The target is a DUF4262 domain-containing protein from Actinomycetes, and the sequence used here may represent only one domain of it. Its binding site combines a proline-rich loop, a neighbouring helical region and the N-terminal segment, with charged side chains among the nonpolar ones. The binder is a 91-residue minibinder. All structures and outcomes described here are predictions from models, untested by experiment.

Target sequence: MSAHQPTCPCVICQDHGDRDQFDATDRNTIGHVEEHGWSVVQIPEDDLGPGWAFTVGLWHSHRQPELAIFGLEIDTMKACLNTLGGQTADGWPPEPDHERSHIIDGDPVLFKTIEPRWYKAFFGSAIAFYRRPPIPFIQVLWADSHERFPTDSECEPTARDRQPSLWLRPDQHPRGVWTQDL

Starting binder: DDRSPESFAQFLEEFLQEFKEYIEELMEDARKGKKGGKNSRFRQGYFFDDEEWIEEIEENLEDFEEWMKFYMHEFERRRHGDKDKGHDKDQ

Mutations are always in the binder, and each trial is compared with the current lead, initially the starting design.

## Trial 1: positions 18 and 50

E18Q with D50S leaves predicted affinity essentially unchanged. In the first helix, Q18 keeps contact with target P116 but gives up salt bridges to R117 and R169, while shedding a like charge near E115. In the second helix, S50 loses the bridge to target K120. The pose shifts, and these charge pairs appear dispensable.

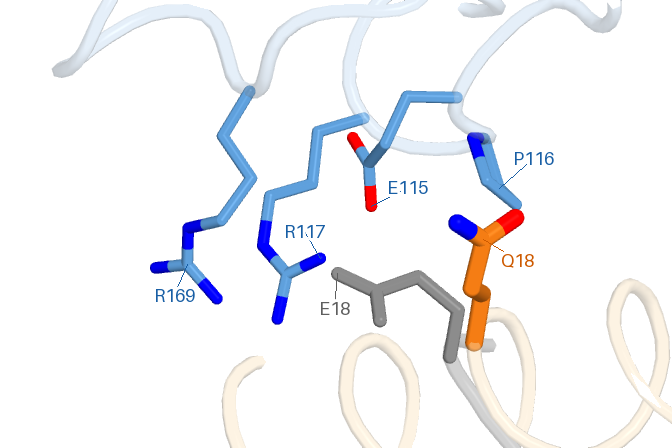
E18Q beside target E115, P116, R117 and R169, with the old side chain gray, the new one orange and target residues blue. Throughout, dashed lines are the polar contacts of just the one model drawn; only those that persist from model to model count as bonds in the text.

## Trial 2: positions 22 and 60

Y22L with N60H is strongly disfavored by the calculation. Y22 lies against target R117, and N60 hydrogen-bonds to R132 beside P133. The variant cannot be placed reliably, so the lost aromatic ring and the bulkier histidine both remain possible causes.

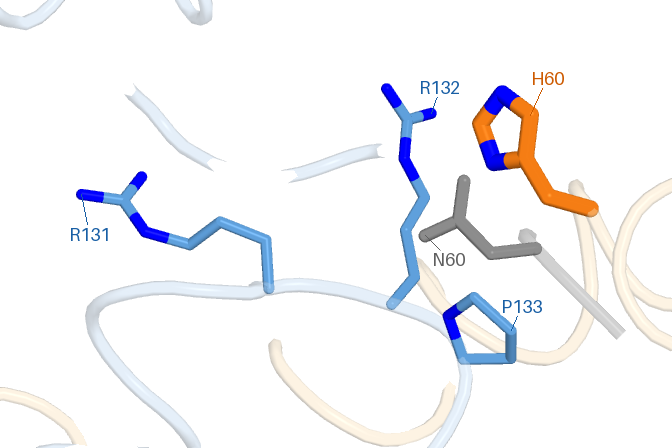
N60H near target R131, R132 and P133.

## Trial 3: positions 53 and 67

W53M and W67V produce a much poorer predicted binder, with no dependable pose. Both tryptophans belong to the second helix, W53 covering target K120 and I127, and W67 meeting P6, W59 and R63. Smaller side chains probably cannot replace these broad surfaces.

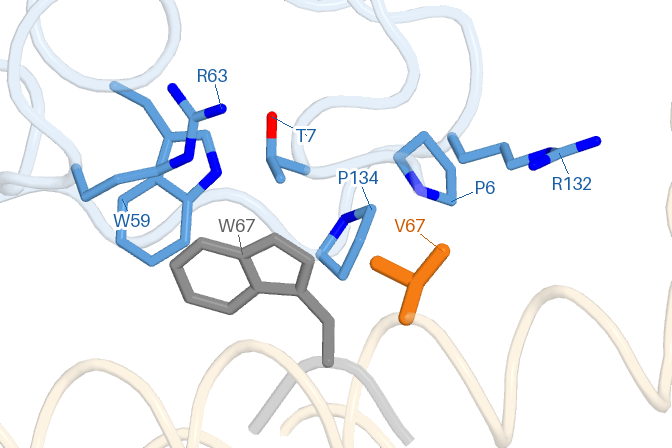
W67V near target P6, W59 and R63.

## Trial 4: positions 11 and 39

With F11E and N39P, predicted affinity decreases sharply. F11 sits among target P65, P96, T113 and P136, whereas loop residue N39 has no persistent partner. The variant's placement is uncertain, but burying a carboxylate in this largely nonpolar pocket would plausibly be costly.

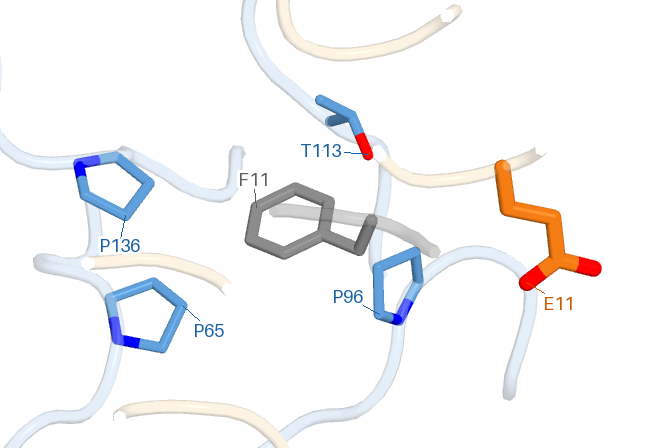
F11E, overlaid on the earlier design's pose, among target P65, P96, T113 and P136.

## Trial 5: positions 21 and 71

The predicted effect of E21W and Y71T is neutral. W21 exchanges a salt bridge to target R169 for glancing contact with R117 and R169, and T71 loses the tyrosine's marginal contact with R63 and Q64. Salt bridges rearrange elsewhere, and both positions seem peripheral.

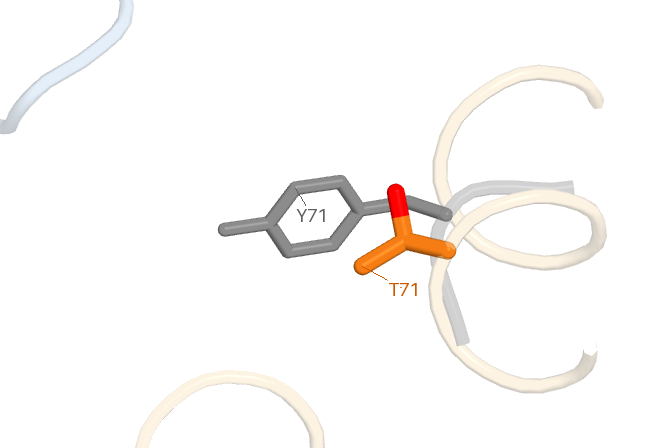
Y71T, with the old binder overlaid on the new pose and no target residue close enough to draw.

## Trial 6: positions 39 and 71

N39P with Y71F leaves the modelled interface about as good as before. Neither new residue holds a lasting target contact, and the lead is retained. Because P39 is tolerated here, F11E becomes the likelier cause of the decline in trial 4.

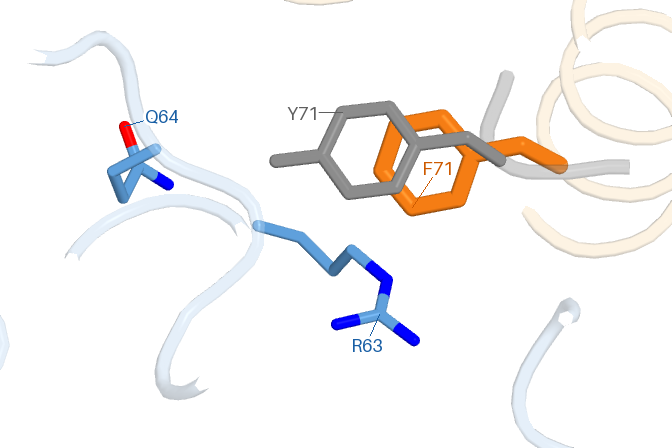
Y71F near target R63 and Q64.

## Trial 7: positions 18 and 43

For E18W with R43W, the predicted effect is strongly negative. E18 adjoins target P116 and nearby arginines, while loop residue R43 only grazes target I43 and W52. No reliable pose emerges. Since glutamine is tolerated at 18, added bulk at either position is a better guess than the loss of E18's charge.

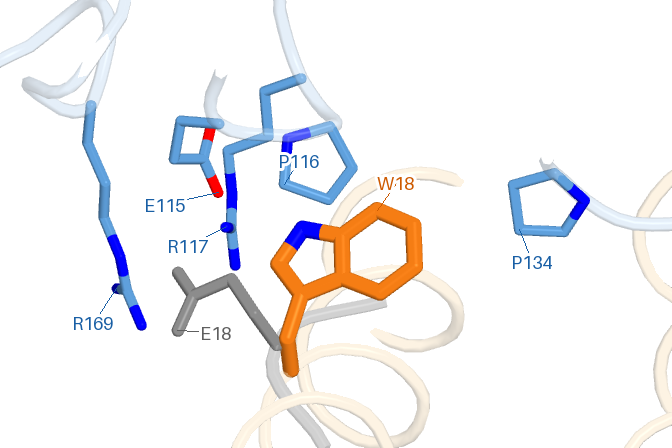
E18W, overlaid on the earlier design's pose, near target E115, P116, R117 and R169.

## Trial 8: positions 39 and 70

With N39P and F70W, the modelled interface improves. F70, in the second helix, contacts target Q5 and P6. The larger indole extends this coverage to A3 and H4 and hydrogen-bonds to the A3 backbone, which phenylalanine's ring cannot do. P39 still has no steady partner, suggesting that W70 supplies the gain. Both mutations enter the current lead.

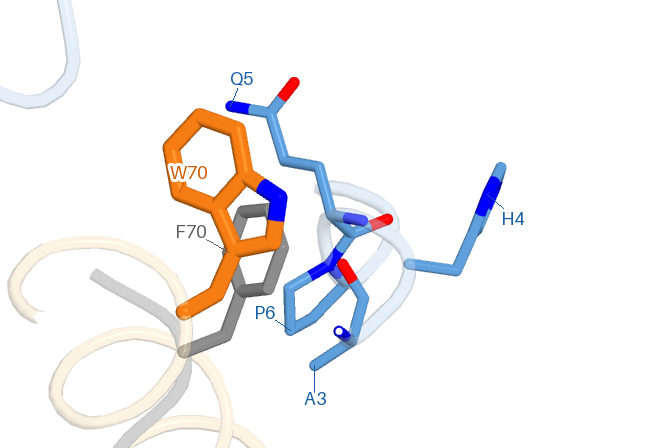
F70W alongside target A3, H4, Q5 and P6.

## Trial 9: positions 8 and 25

Predicted affinity falls steeply with F8L and E25D, both in the first helix. F8 rests against target Q64 and P65, but leucine merely brushes R63 and Q64. The shorter D25 keeps its salt bridge to R117 and loses R169, and W70's hydrogen bond also disappears. The R169 bridge is lost harmlessly in trial 5, which casts more suspicion on F8L.

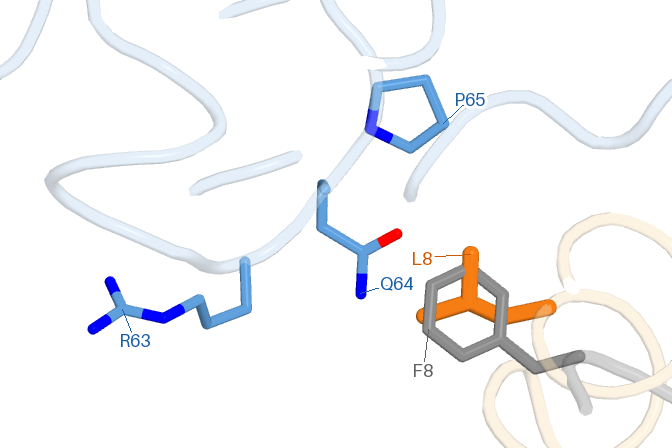
F8L near target R63, Q64 and P65.

## Trial 10: positions 3 and 67

R3H with W67H gives a poorer predicted binder. Near the binder's N-terminus, H3 loses the arginine's contact with target E95. H67 retains P6 and W59, even hydrogen-bonding to the latter, but no longer reaches R63. Together with trial 3, this suggests that position 67 benefits from a large ring.

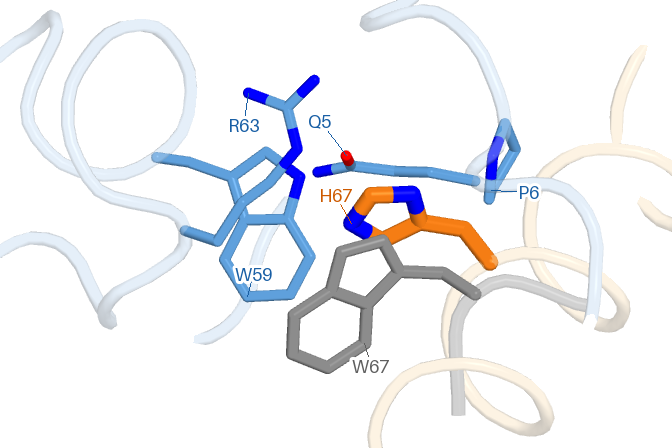
W67H near target P6, W59 and R63.

## Trial 11: positions 40 and 46

The modelled interface deteriorates with S40G and Y46P, both in the loop between the helices. Glycine removes the serine's hydrogen bond to the backbone of target A121. Proline gives up the tyrosine's contact with A128 and only skims R131. Either loss, or altered loop flexibility, could be responsible.

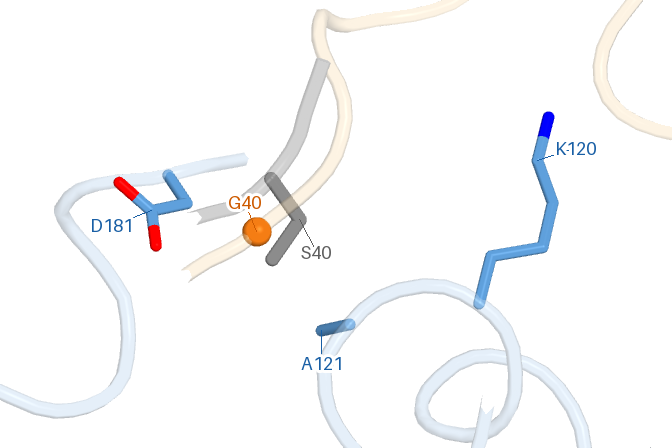
S40G near target K120, A121 and D181.

## Trial 12: positions 8 and 41

The calculation disfavors F8N with R41L. The small, polar N8 loses target Q64 and P65. In the loop, L41 forfeits the arginine's salt bridge to D46, contact with L48 and backbone hydrogen bond to D181. Binder R43 takes over the D46 bridge, apparently without enough compensation, and W70 again loses its hydrogen bond.

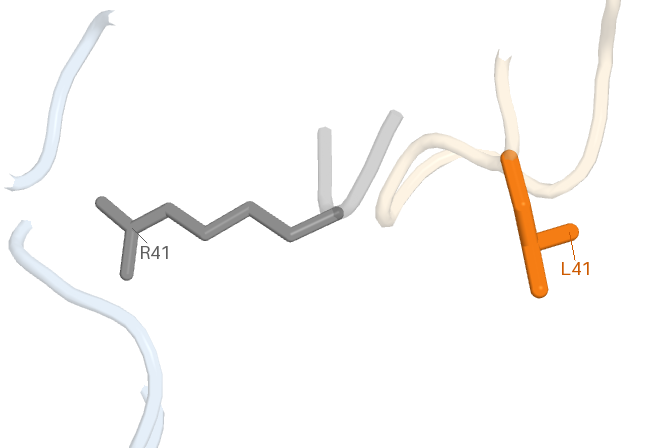
R41L, with the old binder overlaid on the new pose and no target residue close enough to draw.

## Trial 13: positions 19 and 64

F19I and F64Y have a negative predicted effect. I19 keeps target P116 and P134 but loses Y119 and P133. Y64 hydrogen-bonds to the P134 backbone, yet leaves W59 and P136 as the pose shifts. The new polar contact apparently does not repay the lost nonpolar packing.

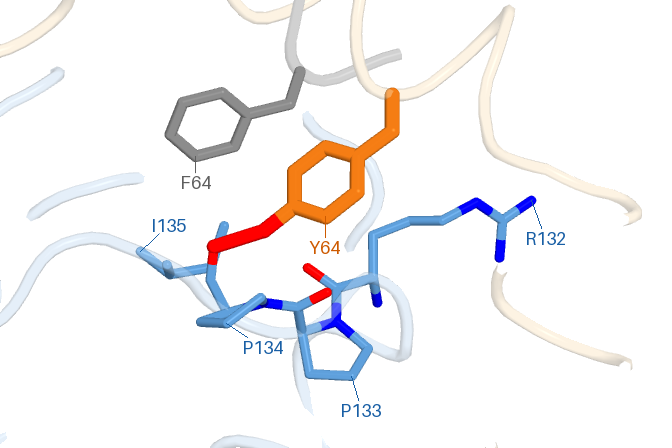
F64Y, with the old binder overlaid on the new pose, near target R132, P133, P134 and I135.

## Trial 14: positions 19 and 48

Predicted affinity increases with F19W and F48W, and both are carried forward. W19 meets the same target residues as phenylalanine (P116, Y119, P133 and P134), and loop residue W48 stays on I127. Binder D63 regains a salt bridge to R132, while F15 loses P116 and Y119. Larger rings may fill these surfaces better, but the contacts do not clearly explain the gain.

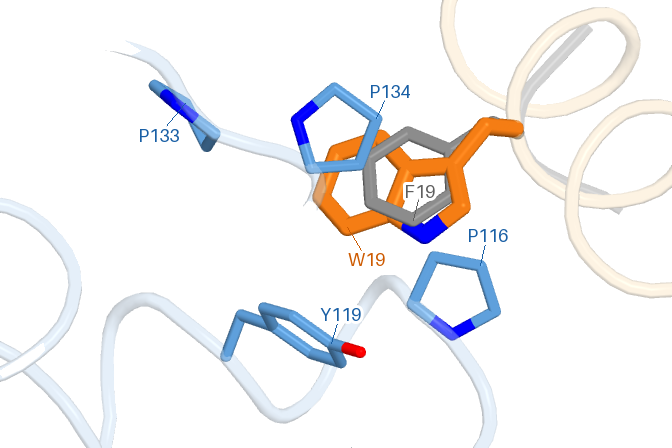
F19W among target P116, Y119, P133 and P134.

## Trial 15: positions 11 and 15

F11W with F15W makes no appreciable difference to predicted affinity, so the current lead stands. Both tryptophans preserve the earlier contacts, W11 in the pocket around target P65 and P136, and W15 along P134 to P136. They add hydrogen bonds to T113 and Y119, respectively, while binder L12 moves from W59 to P136. Phenylalanine seems sufficient at both positions.

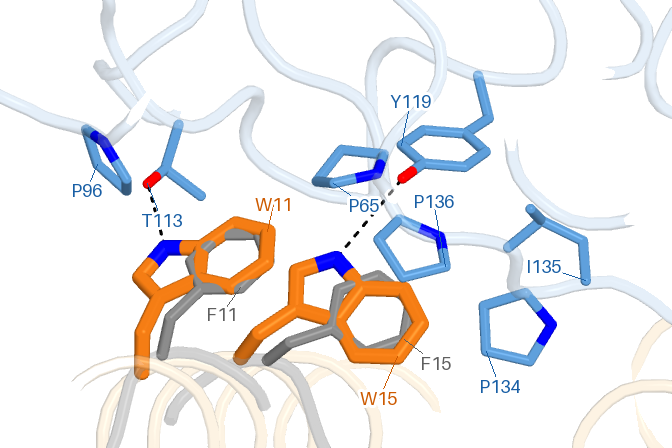
F11W and F15W among target P65, P96, T113, Y119 and P134 to P136.

## Trial 16: positions 8 and 60

F8Y with N60G is favored by the calculation and becomes the current lead. Y8 preserves contact with target Q64 and P65 and adds a hydrogen bond to the R63 backbone. G60 surrenders the asparagine's hydrogen bonds to the backbone of R132 to P134, while binder E56 forms a salt bridge with R132. Given the result with histidine, space may be limited at 60, although neither mutation is tested alone.

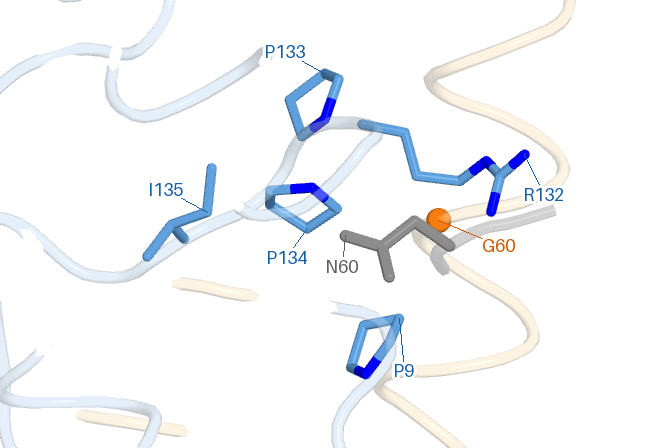
N60G near target R132, P133 and P134.

## The final design and what the target favors

The best design carries F8Y, F19W, N39P, F48W, N60G and F70W. It is a much better predicted binder than the starting design, and its interface is modelled with confidence.

Final binder: DDRSPESYAQFLEEFLQEWKEYIEELMEDARKGKKGGKPSRFRQGYFWDDEEWIEEIEEGLEDFEEWMKWYMHEFERRRHGDKDKGHDKDQ

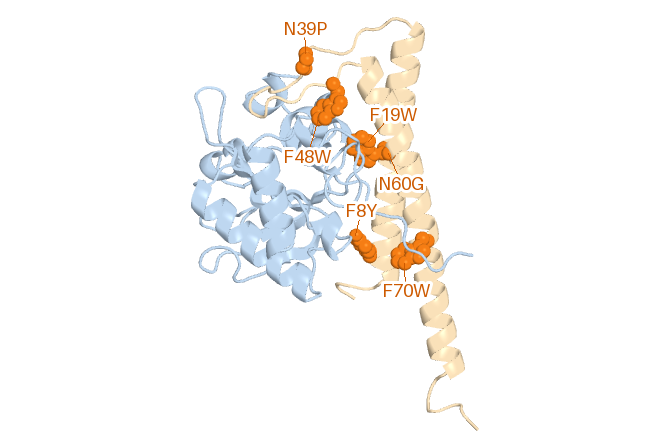
The final complex, with the target pale blue, the binder pale orange and side chains that differ from the start as orange spheres.

The predictions favor aromatic side chains spread across the target's proline-rich surface. In the first helix, these are tyrosine at 8 against target Q64 and P65, phenylalanine or tryptophan at 11 and 15 around P136, and tryptophan at 19 between P116 and P134, with Y22 retained beside R117. Binder W48 and W53 cover target K120 and I127, F64 and W67 meet W59, and W70 engages the N-terminal segment. Rings that reach the target backbone with a hydrogen bond while keeping their packing appear especially suitable.

The calculations argue against a charge at 11, smaller side chains at 8, 19 and 67, and possibly added bulk at 18, 43 or 60. They also support retaining S40, R41 and Y46 in the loop. Positions 21, 39, 50 and 71 appear tolerant, and several salt bridges seem expendable. Because every trial combines two mutations, these preferences for individual positions remain inferences.